Designing a minibinder against a Klebsiella surface protein

The target is a surface protein from Klebsiella, and the sequence used here may be just one domain of it. The site is a patch of loops rich in threonine and tyrosine, and the binder is a helical miniprotein of 93 residues. All structures and binding effects described here are predicted, not measured.

Target sequence: MVGIPENLFSGNPLVTAYGQTFRGCKNLRSVPAGLFVASINATTFTNVFAECVALEEVGAGLLNTVPATTVGYLFDGCPQLKTNVSTIFNLSSYSTIVTTTATFRGCSALTGKGLVFMGKVSNVTAHYYAFYNCTSLDDFADLPGNWITNKL

Starting binder sequence: MLSFREVFEKVLKEFGYTKIDENAYQIGFDNLKRDVKDGIVKEEDNEQVTIDTIFSIFVEMGIVVNPEKFAEVVKEVLKGQDLEEFMKEVASS

Backbone model:
Amino acid sequence: MVGIPENLFSGNPLVTAYGQTFRGCKNLRSVPAGLFVASINATTFTNVFAECVALEEVGAGLLNTVPATTVGYLFDGCPQLKTNVSTIFNLSSYSTIVTTTATFRGCSALTGKGLVFMGKVSNVTAHYYAFYNCTSLDDFADLPGNWITNKL
Amino acid sequence: MLSFREVFEKVLKEFGYTKIDENAYQIGFDNLKRDVKDGIVKEEDNEQVTIDTIFSIFVEMGIVVNPEKFAEVVKEVLKGQDLEEFMKEVASS
Repeated sequence: MVGIPENLFSGNPLVTAYGQTFRGCKNLRSVPAGLFVASINATTFTNVFAECVALEEVGAGLLNTVPATTVGYLFDGCPQLKTNVSTIFNLSSYSTIVTTTATFRGCSALTGKGLVFMGKVSNVTAHYYAFYNCTSLDDFADLPGNWITNKL
Repeated sequence: MLSFREVFEKVLKEFGYTKIDENAYQIGFDNLKRDVKDGIVKEEDNEQVTIDTIFSIFVEMGIVVNPEKFAEVVKEVLKGQDLEEFMKEVASS
């Protein structure tokens, strides 16, 4: 699967969980911004795009219309993902998000600032491995150690 | 020694819940199992990573709890456990 139709889930507004839906889609190169726009009841996004090894771009504000709570491992193992993290999470706050474990682990091409993302998810108390190996972030050297290594 | 499942069930019960969403449980357990098998979880972090994993499963199940009280409950259930052996069982199960 190289791309996802933007209206793929428009007929499924009752879905509450998307966990692992596109995990390991090795040929997926982009995710459209409106993929989840109709999914107003969806709260859990754990591992949704984990191991999408060819994924390069994610549309702006992917989770803006959903009451997301879990984004752990959401892009774990997406080494080609070069979208700015502030494009993906472009609101000033995502107050319903409470888990970010390994959200961008291994996203070595991810751009932007990790501290800006941390300020948007103020209800998360621990960000274990959230930016592990995200060496293309502007502020990578300034991030807390347990965000960027396996040190807790 | 309690298994991860047994620890999870005891914590769940302490918050007044008995029903388990097996899909939510398996997502969180498989993530922990992979992280332990891959050597990502350091021994000094076994307690906190266990807390984080069970908390993530609770959230996946739609259970809202106070994070500080939650951590206290998990620590109490884990009290007396050999956490190195506990995590070895996670990796092998």

The binder meets the site with helix 2 (Ile27, Asn31, Arg34, Asp35), the following loop (Ile40) and helix 3 (Gln48, Asp52, Phe55, Val59, Glu60). Each candidate makes one or more swaps in the parent sequence, meaning the best design so far, and is compared with it.

N31D, in helix 2, is predicted to bind more weakly. Like asparagine, the aspartate hydrogen bonds to target Asn47 and rests against Tyr73, so the contacts do not explain the loss. The added charge may be costly to shield from water.

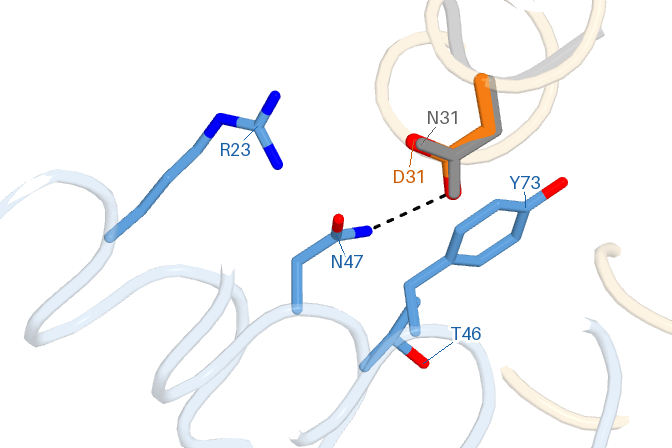
N31D near target Asn47 and Tyr73, with the old side chain gray, the new one orange and target residues blue. In every panel, a dashed line is a polar contact in that particular model; the text follows the consensus of the predictions, so the two can differ.

D35N/I40L/D52Y is computed to be unfavorable, and the binder has no reliable placement. In the parent sequence, Asp35 forms a salt bridge with target Arg105 and a hydrogen bond with Tyr73, Ile40 touches Arg105 and Tyr129, and Asp52 lies against Tyr128. Asparagine cannot form that salt bridge, but any of the swaps could be responsible.

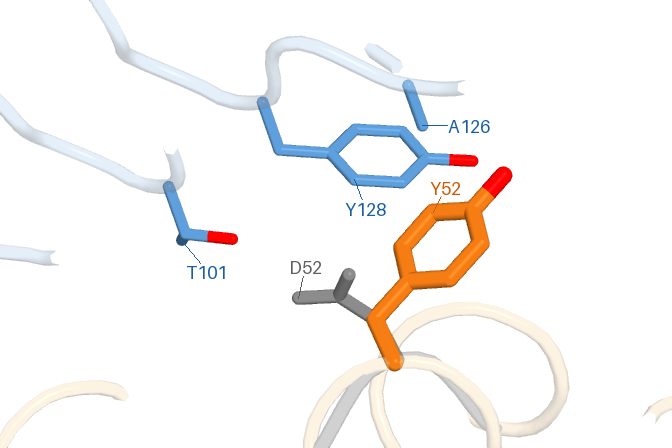
D52Y overlaid on the parent pose, near target Ala126 and Tyr128.

With E60R, predicted affinity falls sharply. Glu60, in helix 3, hydrogen bonds to target Thr44 and Thr46, whereas the arginine version cannot be placed with confidence. A longer, positive side chain probably suits these hydroxyls poorly in the space available.

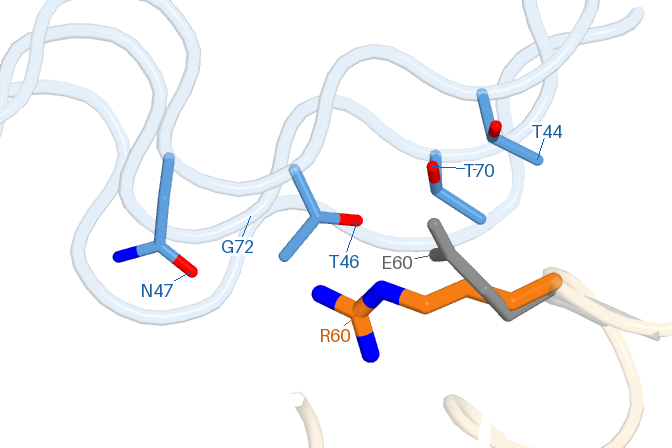
E60R overlaid on the parent pose, near target Thr44 and Thr46.

D35I/F55Y/V59I is computed to be strongly unfavorable, leaving the binding mode uncertain. It removes the charge of Asp35 and enlarges both Phe55, which lies on target Thr99, and Val59, which lies on Thr69, Thr70 and Val98. Lost pairing and crowding are both plausible causes.

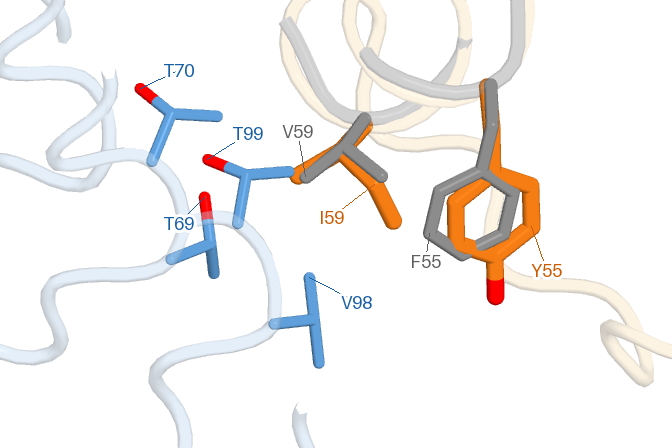
V59I and F55Y overlaid on the parent pose, near target Thr69, Thr70, Val98 and Thr99.

V59Y is predicted to bind more tightly and becomes the parent sequence. The tyrosine, in helix 3, keeps the contact with target Val98 but gives up Thr69 and Thr70. Its ring may cover Val98 better, and binder Glu60 now also hydrogen bonds to Thr70.

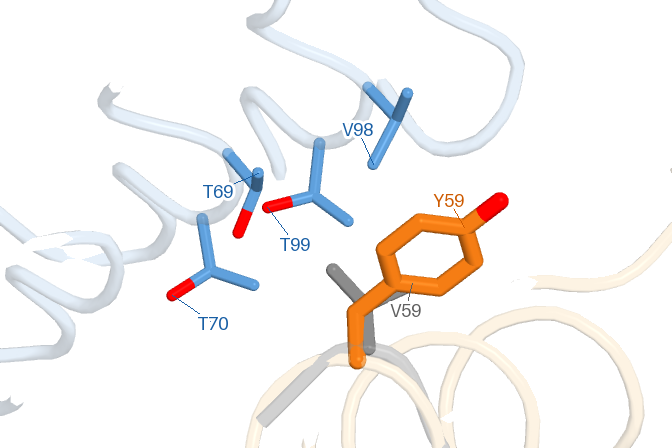
V59Y beside target Thr69, Thr70 and Val98.

Predicted affinity falls with E60D. Aspartate keeps the charge and the hydrogen bonds to target Thr46 and Thr70, but loses the one to Thr44. The shorter side chain apparently cannot span the whole threonine cluster.

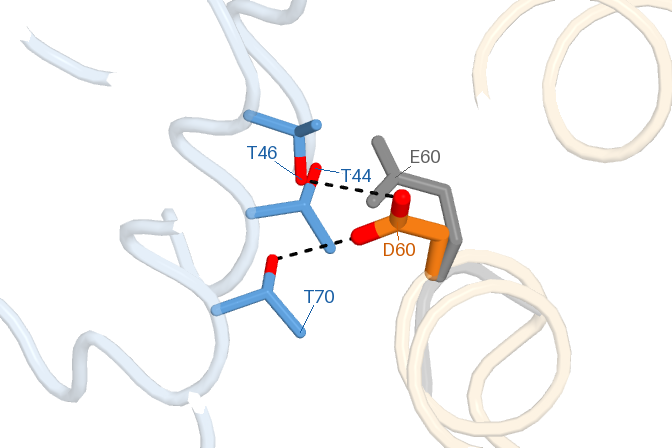
E60D among target Thr44, Thr46 and Thr70.

D45Q/S56E leaves predicted affinity about the same, so the parent sequence stays. In the binder's loop, Gln45 adds a hydrogen bond to the backbone of target Asn150. In helix 3, Ser56 only grazes the target, while Glu56 lies against Thr99 and hydrogen bonds to Thr101. New polar contacts may merely repay the cost of displacing water.

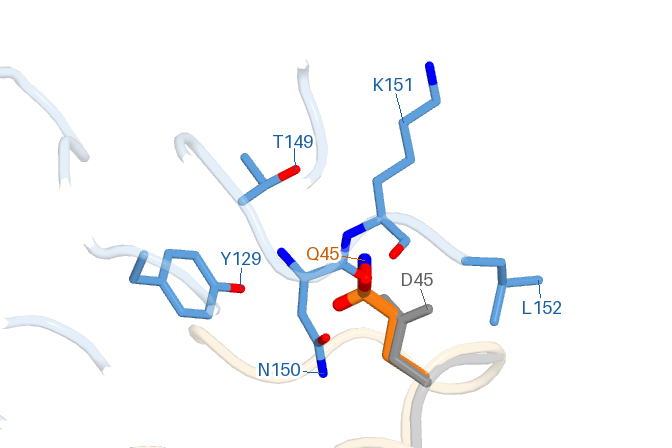
D45Q near target Asn150, Lys151 and Leu152.

D52Y/E60R is predicted to bind much more weakly, with no dependable pose. Asp52 had rested on target Ala126 and Tyr128, and Glu60 had bonded to the threonine cluster. Since E60R was very damaging alone, this says little about Tyr52.

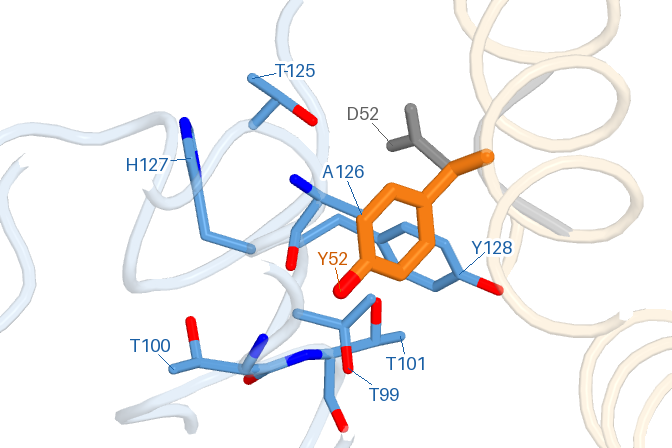
D52Y overlaid on the parent pose, near target Ala126 and Tyr128.

E60S is computed to be unfavorable. Serine scarcely reaches target Thr44, Thr46 and Thr70, and glutamate's hydrogen bonds to them disappear. As with aspartate, lack of reach is the likely problem.

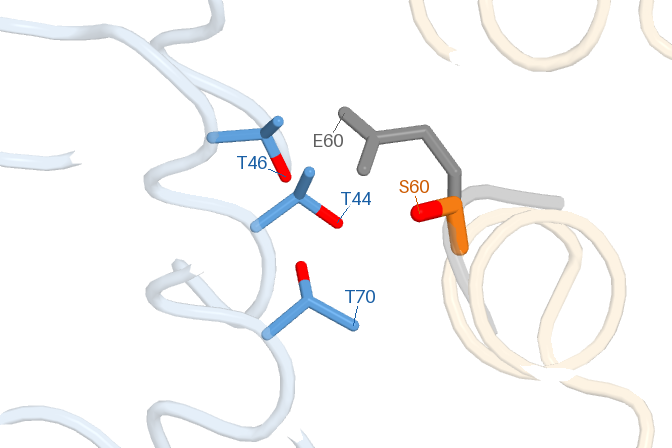
E60S facing target Thr44, Thr46 and Thr70.

For S56E/Y59V, predicted affinity falls. Glu56 again hydrogen bonds to target Thr101 and Val59 regains Thr69 and Thr70, but binder Glu60 loses its bond to Thr70. Undoing the helpful tyrosine is the likelier cause, though the swaps are not separated here.

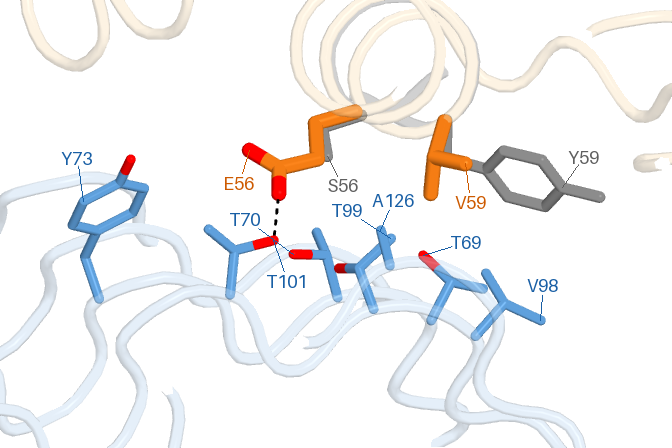
Y59V and S56E near target Thr70, Val98, Thr99 and Thr101.

I27Y/F55Y is computed to be highly unfavorable, and its placement is unresolved. In the parent sequence, Ile27 sits against target Gln20 and Thr46, and Phe55 against Val98 and Thr99. Either spot may lack room for a tyrosine.

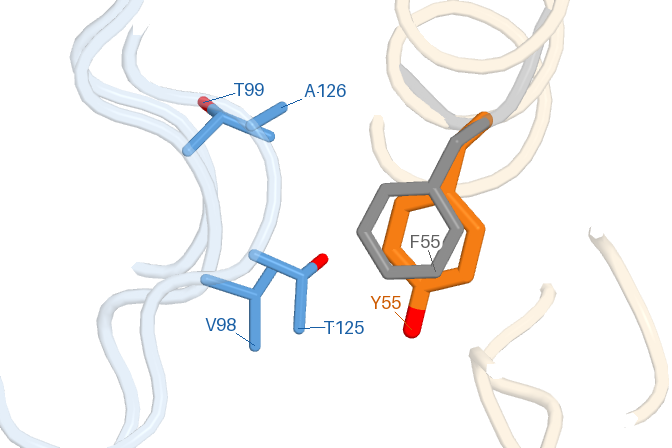
F55Y overlaid on the parent pose, near target Val98 and Thr99.

Predicted affinity drops steeply with N31I/D35Y/D52Y, which yields no trustworthy pose. Isoleucine cannot replace the hydrogen bond from Asn31 to target Asn47, tyrosine cannot replace the salt bridge from Asp35 to Arg105, and Tyr52 adds bulk beside Tyr128. Their shares of the loss are unknown.

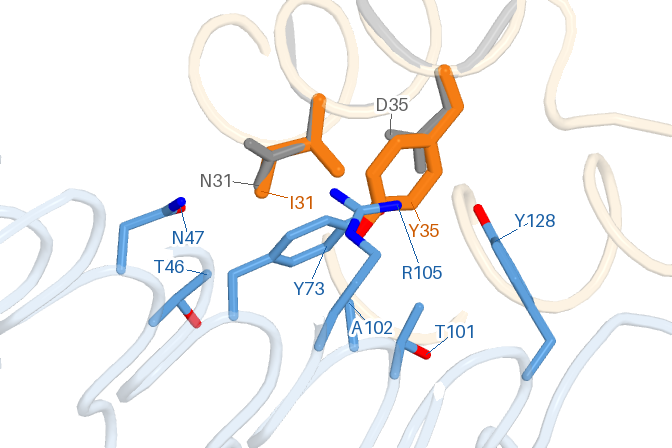
D35Y and N31I overlaid on the parent pose, near target Asn47, Tyr73 and Arg105.

I40F/D45Q/E60S is predicted to bind much more tightly, and all three swaps enter the parent sequence. Phe40 keeps the backbone hydrogen bond and packing that Ile40 had with target Tyr129, and also reaches Arg105 and Tyr132. Gln45 extends from Asn150 to Leu152, while Ser60 forfeits the threonine hydrogen bonds. Elsewhere, binder Ile27 gains target Gly19, and binder Arg34 loses both a salt bridge to Asp76 and an unfavorable approach to Arg105.

An aromatic ring suits a pocket of tyrosines and arginine. Because E60S hurt alone and D45Q showed no gain when paired with S56E, Phe40 is the likeliest contributor, but this candidate does not isolate it.

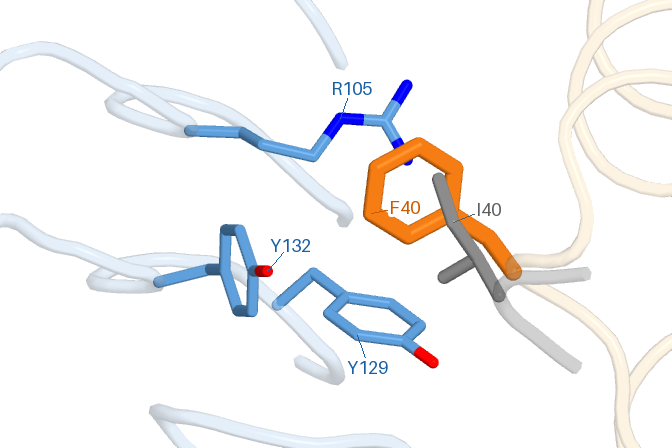
I40F among target Arg105, Tyr129 and Tyr132.

D35H/V49A is computed to be very unfavorable, with no convincing placement. Histidine lacks the negative charge that pairs Asp35 with target Arg105, and alanine trims the helix 3 side chain touching Tyr128. Either change could matter.

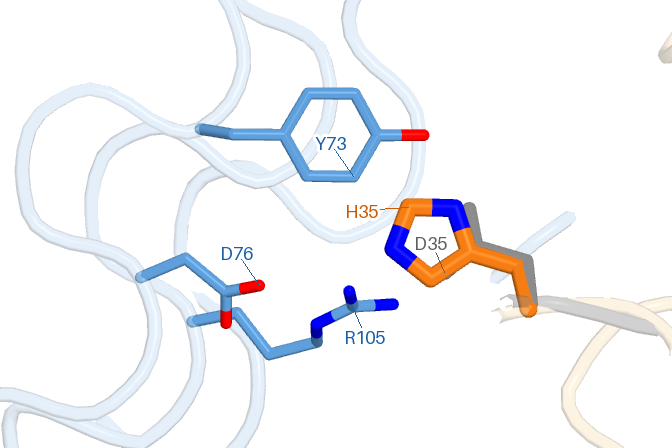
D35H overlaid on the parent pose, near target Tyr73 and Arg105.

With D35G/F40M/Q45L, predicted affinity falls a long way and the pose becomes uncertain. Glycine removes the side chain bonding to target Tyr73 and Arg105, methionine replaces the ring beside Tyr129 and Tyr132, and leucine replaces the amide near Asn150. No single swap can be blamed.

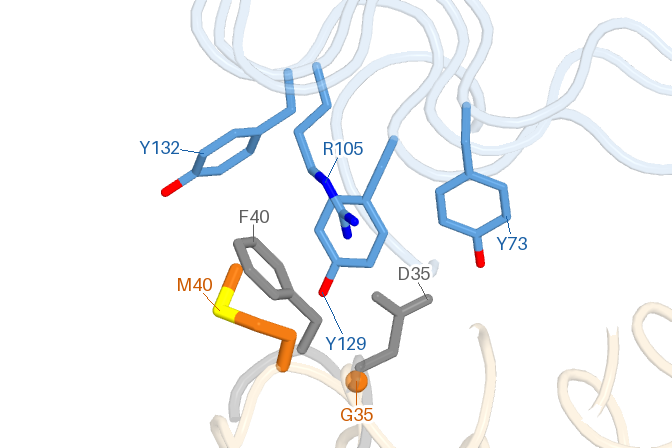
F40M and D35G overlaid on the parent pose, near target Tyr73, Arg105, Tyr129 and Tyr132.

F40A is predicted to bind far more weakly. Alanine still touches target Tyr129 and keeps the backbone bond to it, but loses Arg105 and Tyr132. New hydrogen bonds from binder Ala40 and Gln45 to Asn150 do not compensate, suggesting that filling this pocket matters more.

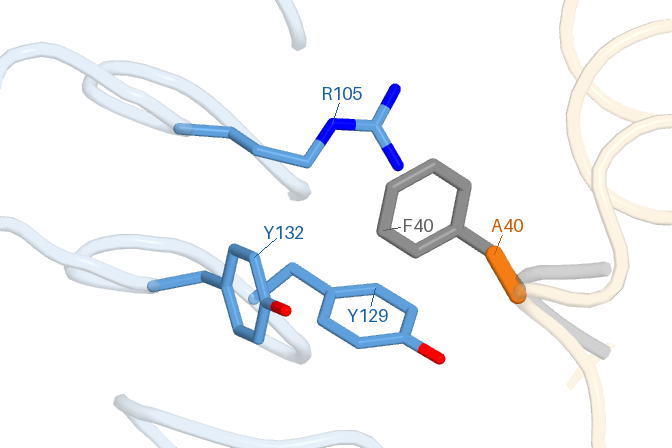
F40A beside target Arg105, Tyr129 and Tyr132.

I27Y/Y59R is computed to be markedly unfavorable, and no pose is well supported. Ile27 had fitted against target Gly19, Gln20 and Thr46, and Tyr59 against Val98. Crowding at the former or a charge beside the nonpolar valine could explain it.

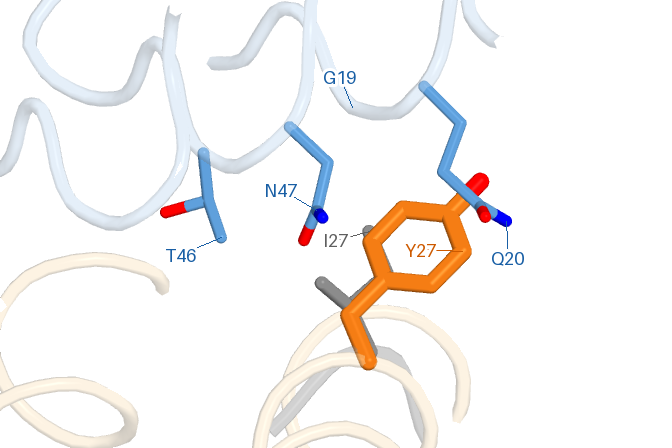
I27Y overlaid on the parent pose, near target Gly19, Gln20 and Thr46.

Predicted affinity rises with Q45Y/S56E, and both swaps are kept. Tyr45 retains target Asn150 and Leu152 and adds Lys151. Where Ser56 made only glancing contact, Glu56 hydrogen bonds to Thr46, Thr99 and the backbone of Gly72, and lies against Thr70. It may be taking over part of the role of Glu60, which was still present in the earlier S56E candidates, but the gain belongs to the pair.

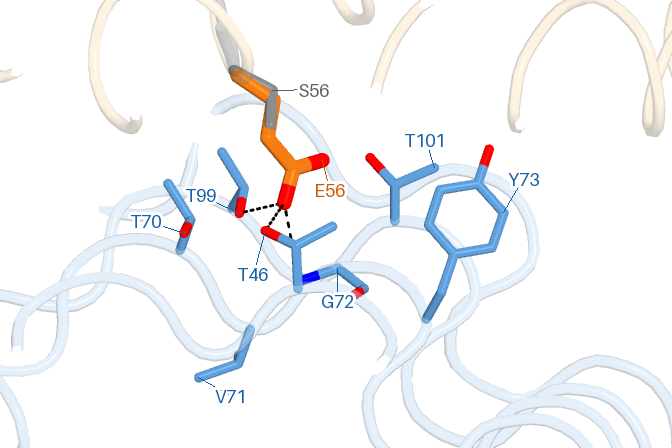
S56E near target Thr46, Thr70, Gly72 and Thr99.

That candidate is the best overall. It carries I40F/D45Y/S56E/V59Y/E60S, has a confidently modelled interface, and is predicted to bind much more tightly than the starting design.

Final binder sequence: MLSFREVFEKVLKEFGYTKIDENAYQIGFDNLKRDVKDGFVKEEYNEQVTIDTIFEIFYSMGIVVNPEKFAEVVKEVLKGQDLEEFMKEVASS

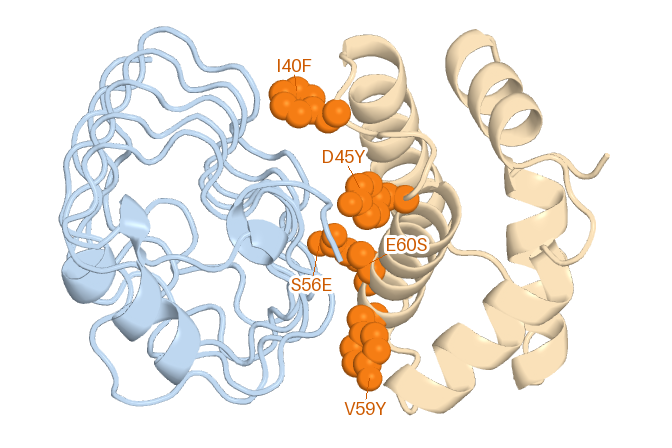
The final complex, with the target pale blue, the binder pale orange and side chains that differ from the start as orange spheres.

The predictions favor aromatic side chains at binder position 40, against target Arg105, Tyr129 and Tyr132, and at 59, over Val98. Tyrosine at 45, along Asn150 to Leu152, also fits, though it was never tested alone. The threonine-rich patch appears to want a carboxylate with glutamate's reach, from position 60 or, when that is serine, from 56. In helix 2, the predictions favor neutral Asn31 facing target Asn47, and Asp35 pairing with Arg105 and Tyr73. Every candidate replacing Asp35 fared worse, although each carried other swaps too.

The clearest things to avoid are arginine at 60, alanine at 40, aspartate at 31, and shortening Glu60 with no other change. Tyrosine at 27, 52 or 55 appeared only in unfavorable combinations, so keeping Ile27, Asp52 and Phe55 is the cautious choice.